Q: The target is a DUF1638 domain-containing protein from Bacteria, and the binder is a minibinder.
Target sequence: MPHTNTASGSTSARTQEQTVLIGCGILAREIRTLIRKNHWPLETVLLDSDLHNDYCSLEKALASSLSEHQTDRTVVFYGCCHPRIDEIVAGAATVRTQGQNCIEMLLGRDVFTTELEQGAYFLVEPWARNWHRVIMHAFGTANPDVIRSIFNEDRRYLLALRTPCTTDFTVDAEEAGRIAGLPVRWMDVSLDHLEHTLRAAFVLRSSRNAP
Starting binder sequence: SLTEEEQQEILDFIEFSIMNYEDIERYREFREEHPDLSDEEVIEAFEEEFGIDAEIMSLLSIVMFLSSQLPPGYKIRDLGARVLRIKLRQAQQQ
Structures and outcomes alike are computed, not measured: each change in binding reflects how a structure prediction model scores that variant's interface. Step one is Leu79→Pro, in binder helix 5. How does it fare?

A: It ranks worse than the starting design, which stays the incumbent. Leu79 has no steady target contact, and Pro79 gains one with the target's Glu153. Further along the helix, though, Ile86 loses Ser149 and Ile150, and Gln90 loses Val146. Those losses probably outweigh the gain.

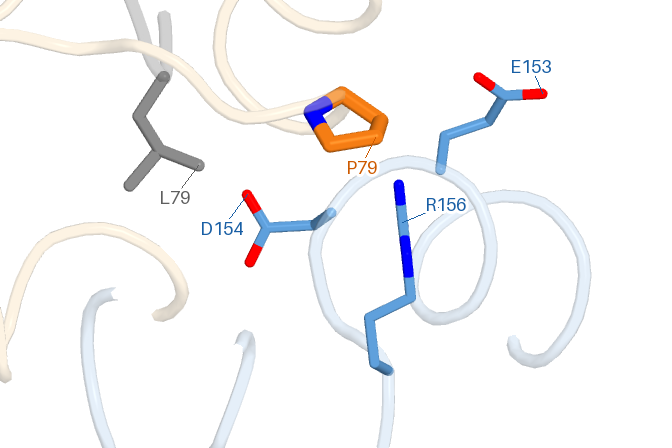
Leu79→Pro with the old binder laid onto the new pose: old side chain gray, new one orange, and target residues, including Glu153 and Asp154, blue. Dashes in these pictures mark polar contacts in a single prediction; the text counts only contacts that most of the models share.

Q: The next step is Arg31→Glu, in binder helix 2. What happens?

A: This substitution is predicted to bind more weakly, so the incumbent is unchanged. Arg31 rests against the target's Gly140; Glu31 reaches nothing steadily. Nearby, binder Arg28 also gives up its hydrogen bond to the backbone of target Asn53. A likely reason is size: glutamate is shorter than arginine.

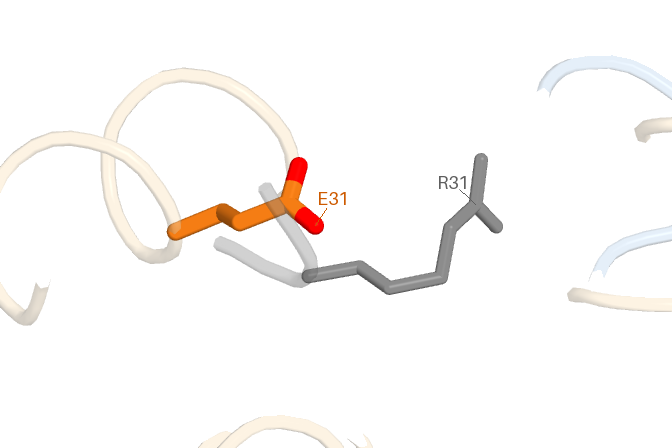
Arg31→Glu with the old binder laid onto the new pose; no target residue is close enough to be drawn.

Q: Now two substitutions together: Glu25→Trp in helix 2 and Leu70→Phe in a loop.

A: The pair is predicted to be severely damaging and is dropped. Glu25 sits close to the target's like-charged Asp54, yet it also hydrogen-bonds to the backbone of Tyr55 and Cys56. Trp25 bonds to Asp54 but loses both backbone bonds, a plausible part of the cost. Phe70 keeps its own backbone bond to Gln100 and trades Leu116 for Arg155. The two effects can't be separated.

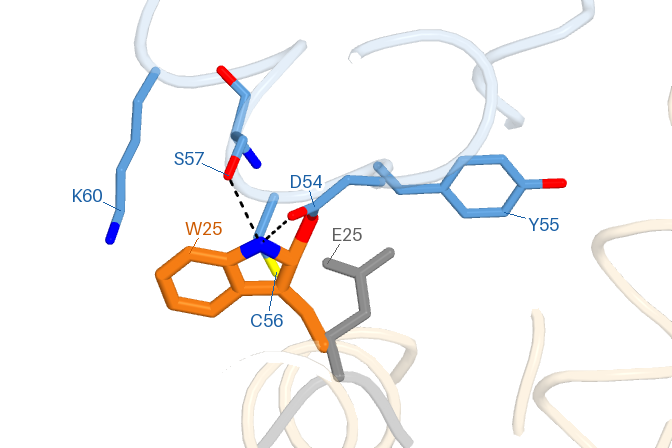
Glu25→Trp beside target residues Asp54, Tyr55 and Cys56.

Q: Helix 5 again, with Ile86→Val and Gln90→Phe.

A: Together they outperform the starting design in silico and become the new incumbent. Val86 keeps all of Ile86's contacts: the target's Ser149, Ile150 and Glu153. Gln90 touches only Val146, whereas Phe90 covers Asp145, Val146 and Ser149. The larger aromatic surface may well help, though neither substitution is tested alone.

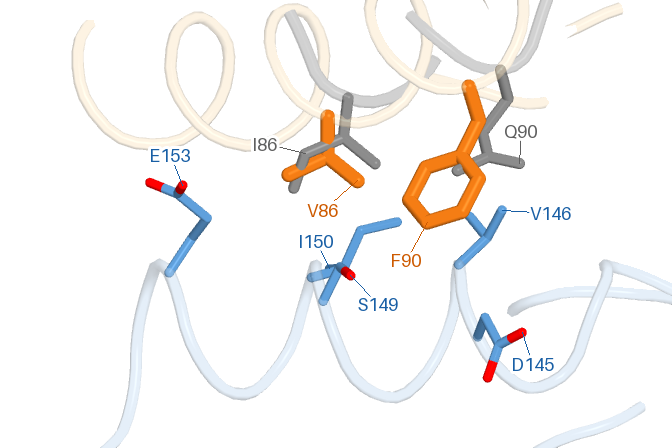
Ile86→Val and Gln90→Phe against target residues Val146, Ser149, Ile150 and Glu153.

Q: Three in helix 2: Glu22→Met, Glu25→Lys and Arg31→Gln.

A: The trio is expected to reduce affinity, and the incumbent holds. Met22 loses the target's Cys56. Lys25, despite a charge opposite to Asp54's, keeps only Cys56 and loses the backbone hydrogen bonds to Tyr55 and Cys56. Gln31 grazes Met136 and Gly140, without Arg31's bond to the backbone of His137. Lost hydrogen bonding is the likeliest common thread, but the blame can't be divided.

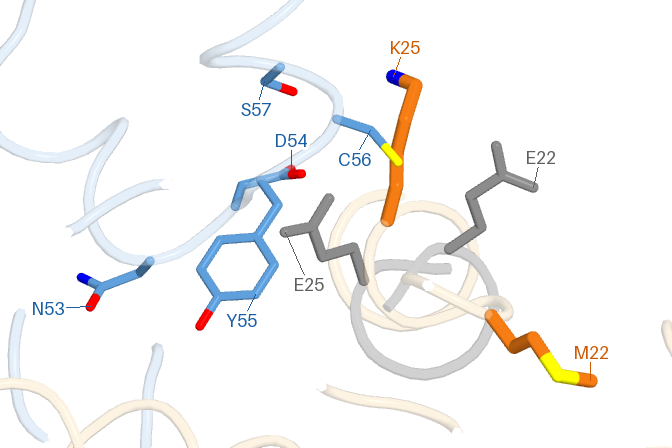
Glu25→Lys and Glu22→Met near target residues Asp54, Tyr55 and Cys56.

Q: Next come Glu22→Trp in helix 2, with Arg82→Tyr and Phe90→Leu in helix 5.

A: This set ranks far worse than the incumbent and is not kept. Trp22 moves from the target's Cys56 to Arg84. Tyr82 still touches Glu153 and Asp154 but cannot form Arg82's salt bridge with Asp154. Leu90 keeps Val146 and loses Asp145 and Ser149, as might be expected of a smaller side chain. Which loss matters most is unresolved.

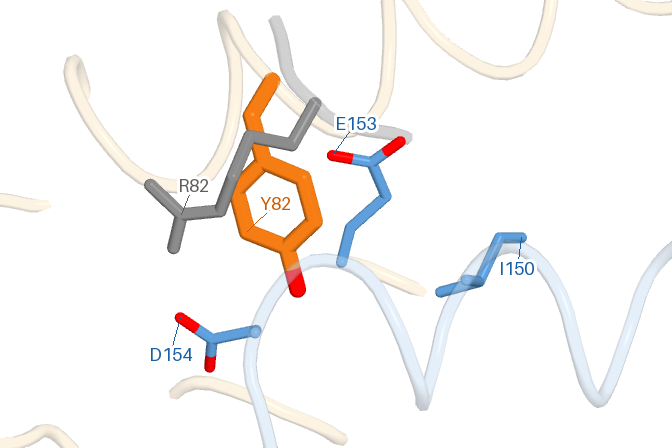
Arg82→Tyr beside target residues Ile150, Glu153 and Asp154.

Q: What about Arg28→Glu in helix 2, Pro71→Gly in a loop and Leu79→Asn in helix 5?

A: Modelled binding is weaker, so all three are discarded. Glu28 keeps its hydrogen bond to the target's His137 but loses Arg28's bond to the backbone of Asn53. Gly71 has almost no side chain to offer and only skims Gln100, Phe112 and Leu116. Asn79 loosens its hold on Asp154. Any of these could contribute.

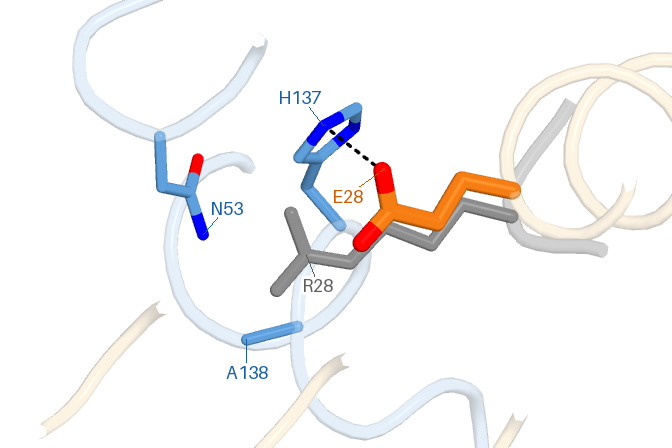
Arg28→Glu near target residues Asn53, His137 and Ala138.

Q: Position 79 once more, this time alone: Leu79→Phe.

A: It is predicted to be tolerated, with no real change in rank, and the incumbent stays. Both side chains are hydrophobic and both lie against the target's Asp154, which may be why the swap is neutral. Smaller shifts elsewhere go both ways: binder Tyr21 gains Arg84, while Leu66 loses Phe151.

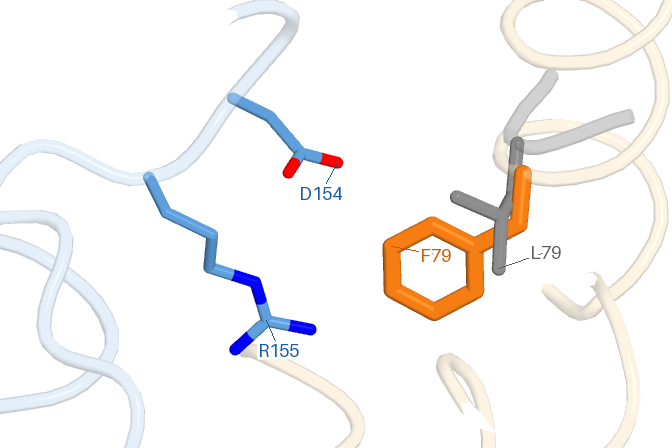
Leu79→Phe beside target residues Asp154 and Arg155.

Q: Then Leu70→His in the loop and Arg82→Gln in helix 5.

A: Predicted affinity is about level, so neither is adopted. His70 has the same faint contacts as Leu70, with the target's Gln100, Leu116 and Arg155. Gln82 still touches Glu153 and Asp154 but, being uncharged, loses the salt bridge. Binder Arg89 gains one with Glu153, which may compensate.

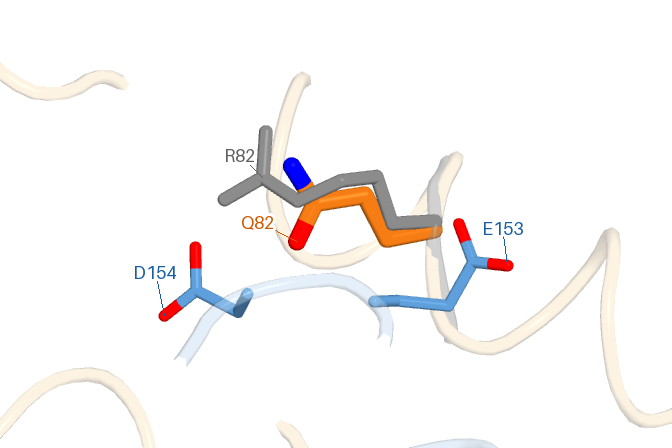
Arg82→Gln near target residues Glu153 and Asp154.

Q: Three neighbours in helix 5: Val86→Ile, Lys87→Phe and Phe90→Glu.

A: The combination neither gains nor loses noticeably in silico, and the incumbent remains. Ile86 keeps the target's Ser149 and Ile150 but not Glu153; Phe87 brushes Val146 and Ile150; Glu90 retains only Val146. Phe87's added hydrophobic surface might offset what Phe90 gave up, but the contacts don't settle it.

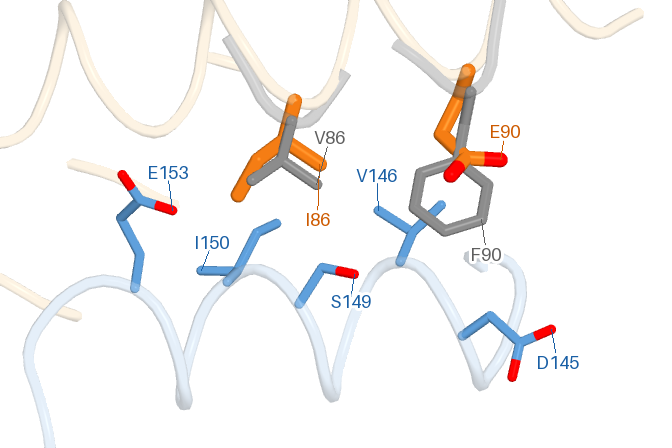
Val86→Ile and Phe90→Glu against target residues Val146, Ser149, Ile150 and Glu153.

Q: A single substitution at the end of helix 4: Ser68→Gln.

A: It is predicted to be advantageous and becomes the incumbent. Ser68 only skirts the target's Cys81, Asn101 and Trp127. The Gln68 side chain hydrogen-bonds to Tyr55 and to the backbone of His52, while its own backbone bonds to Asn101. The longer polar side chain probably supplies the reach that serine lacks. As this substitution stands alone, the gain is its own.

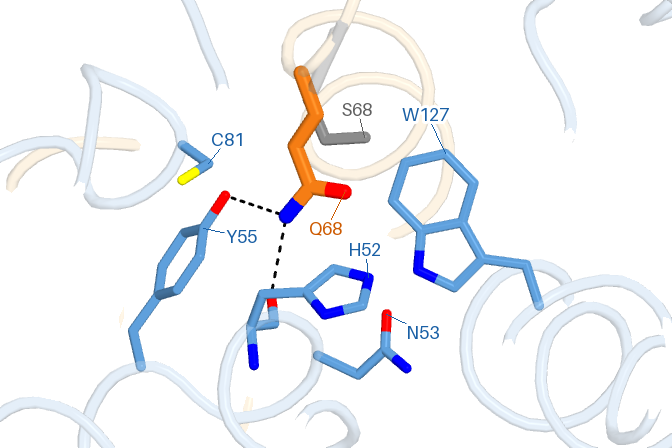
Ser68→Gln among target residues His52, Tyr55, Cys81 and Trp127.

Q: Now Glu22→Asp in helix 2, with Leu70→Gln and Pro72→Ile in the loop.

A: The trio underperforms the incumbent and is rejected. Asp22 still touches the target's Cys56 but, one carbon shorter, loses Glu22's salt bridge with Arg84. Gln70 exchanges a backbone bond to Gln100 for a hydrogen bond to Asp154. Ile72 has only a light touch on Thr113, where Pro72 sat firmly. No single culprit can be named.

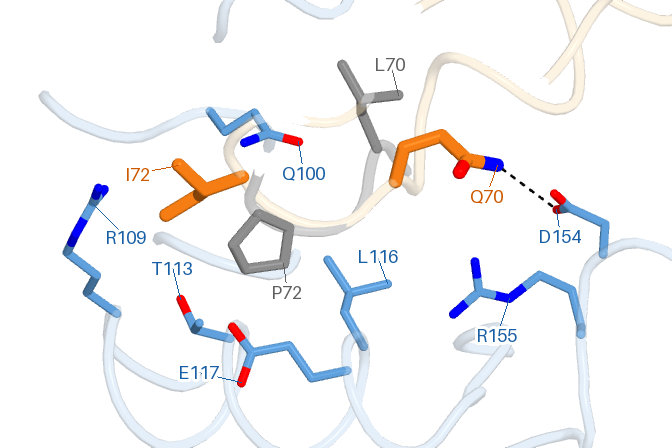
Leu70→Gln and Pro72→Ile near target residues Gln100, Thr113, Leu116 and Asp154.

Q: Helix 5 next: Arg82→Trp and Arg89→Gln.

A: This pair is expected to weaken binding, so the incumbent stands. Trp82 leaves the target's Glu153 and Asp154 altogether and settles on Ile150. Losing contact with both acids is a reasonable explanation. Gln89 drops a contact with Ser149 that was already faint, so it looks the lesser change, though that is untested.

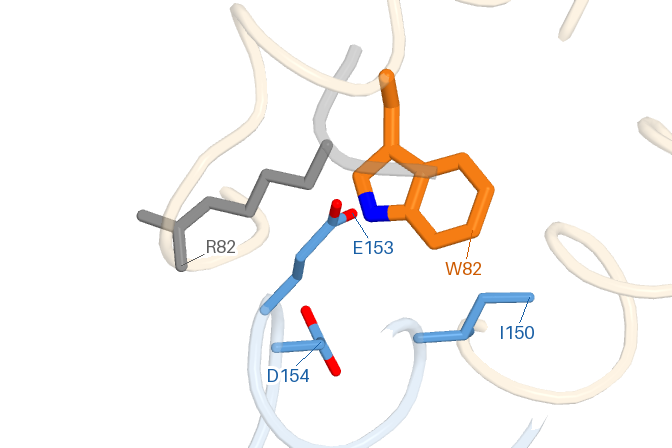
Arg82→Trp beside target residues Ile150, Glu153 and Asp154.

Q: In the loop before helix 5, Tyr74→Glu alone?

A: It ranks about even with the incumbent and is not carried forward. Tyr74 just grazes the target's Asp154, and Glu74 places a like charge near it. Some penalty might be expected, but none appears, and the contacts offer no clear reason.

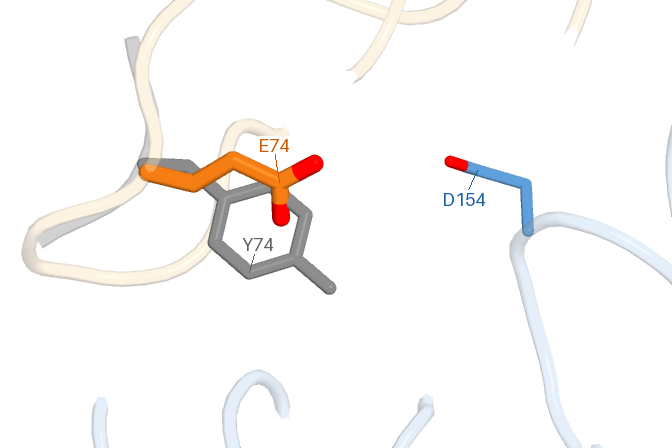
Tyr74→Glu next to target residue Asp154.

Q: Next, Leu60→Ala and Met64→Gln in helix 4, with Arg82→His in helix 5.

A: The trio is predicted to bind more tightly and replaces the incumbent. Residue 60 has no steady target contact before or after, and Gln64 stays against Tyr55 as Met64 did. His82 keeps Glu153 and Asp154 and hydrogen-bonds to Asp154, so a smaller polar side chain seems to suit this spot. Binder Arg28 also gains a salt bridge with Asp54. The credit remains shared.

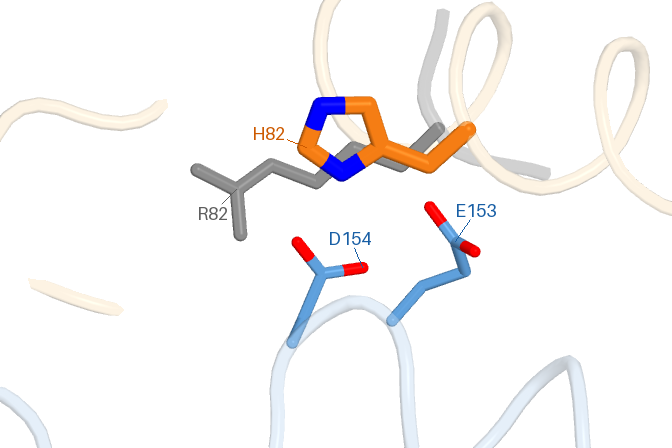
Arg82→His beside target residues Glu153 and Asp154.

Q: Which design ends up best overall?

A: The last incumbent, which ranks far better than the start. It carries Leu60→Ala, Met64→Gln, Ser68→Gln, Arg82→His, Ile86→Val and Gln90→Phe.
Final binder sequence: SLTEEEQQEILDFIEFSIMNYEDIERYREFREEHPDLSDEEVIEAFEEEFGIDAEIMSLASIVQFLSQQLPPGYKIRDLGAHVLRVKLRFAQQQ

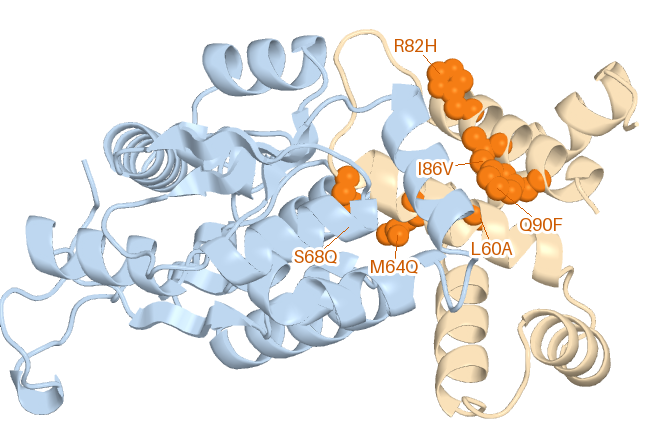
The whole final complex, target pale blue and binder pale orange, with side chains that differ from the start as orange spheres.

Q: What, then, does this target want from a binder?

A: The predictions favor a hydrophobic centre flanked by polar, well-matched edges. At the centre, binder Phe65 meets the target's Tyr121, Val134, Ala138, Phe139 and Phe151, and Ile62 meets Phe139 and Ile150; neither was varied, so their importance is inferred from contacts alone.

In helix 2, they favor keeping Glu25 for its bonds to the backbone of Tyr55 and Cys56, and a long, positive Arg31 near His137 and Gly140. Replacing Arg31 with Glu alone ranks worse; the evidence at Glu22, Glu25 and Arg28 comes only from combinations. Position 68 gives the clearest lesson: a long polar glutamine is favored over serine.

In helix 5, position 82 appears to want a polar side chain that stays with Glu153 and Asp154, as histidine does; tryptophan and tyrosine appear only in losing sets. Small branched residues suit position 86, and a broad aromatic at 90 looks helpful, though glutamate there was tolerated alongside other changes. At 79, leucine or phenylalanine is favored over proline.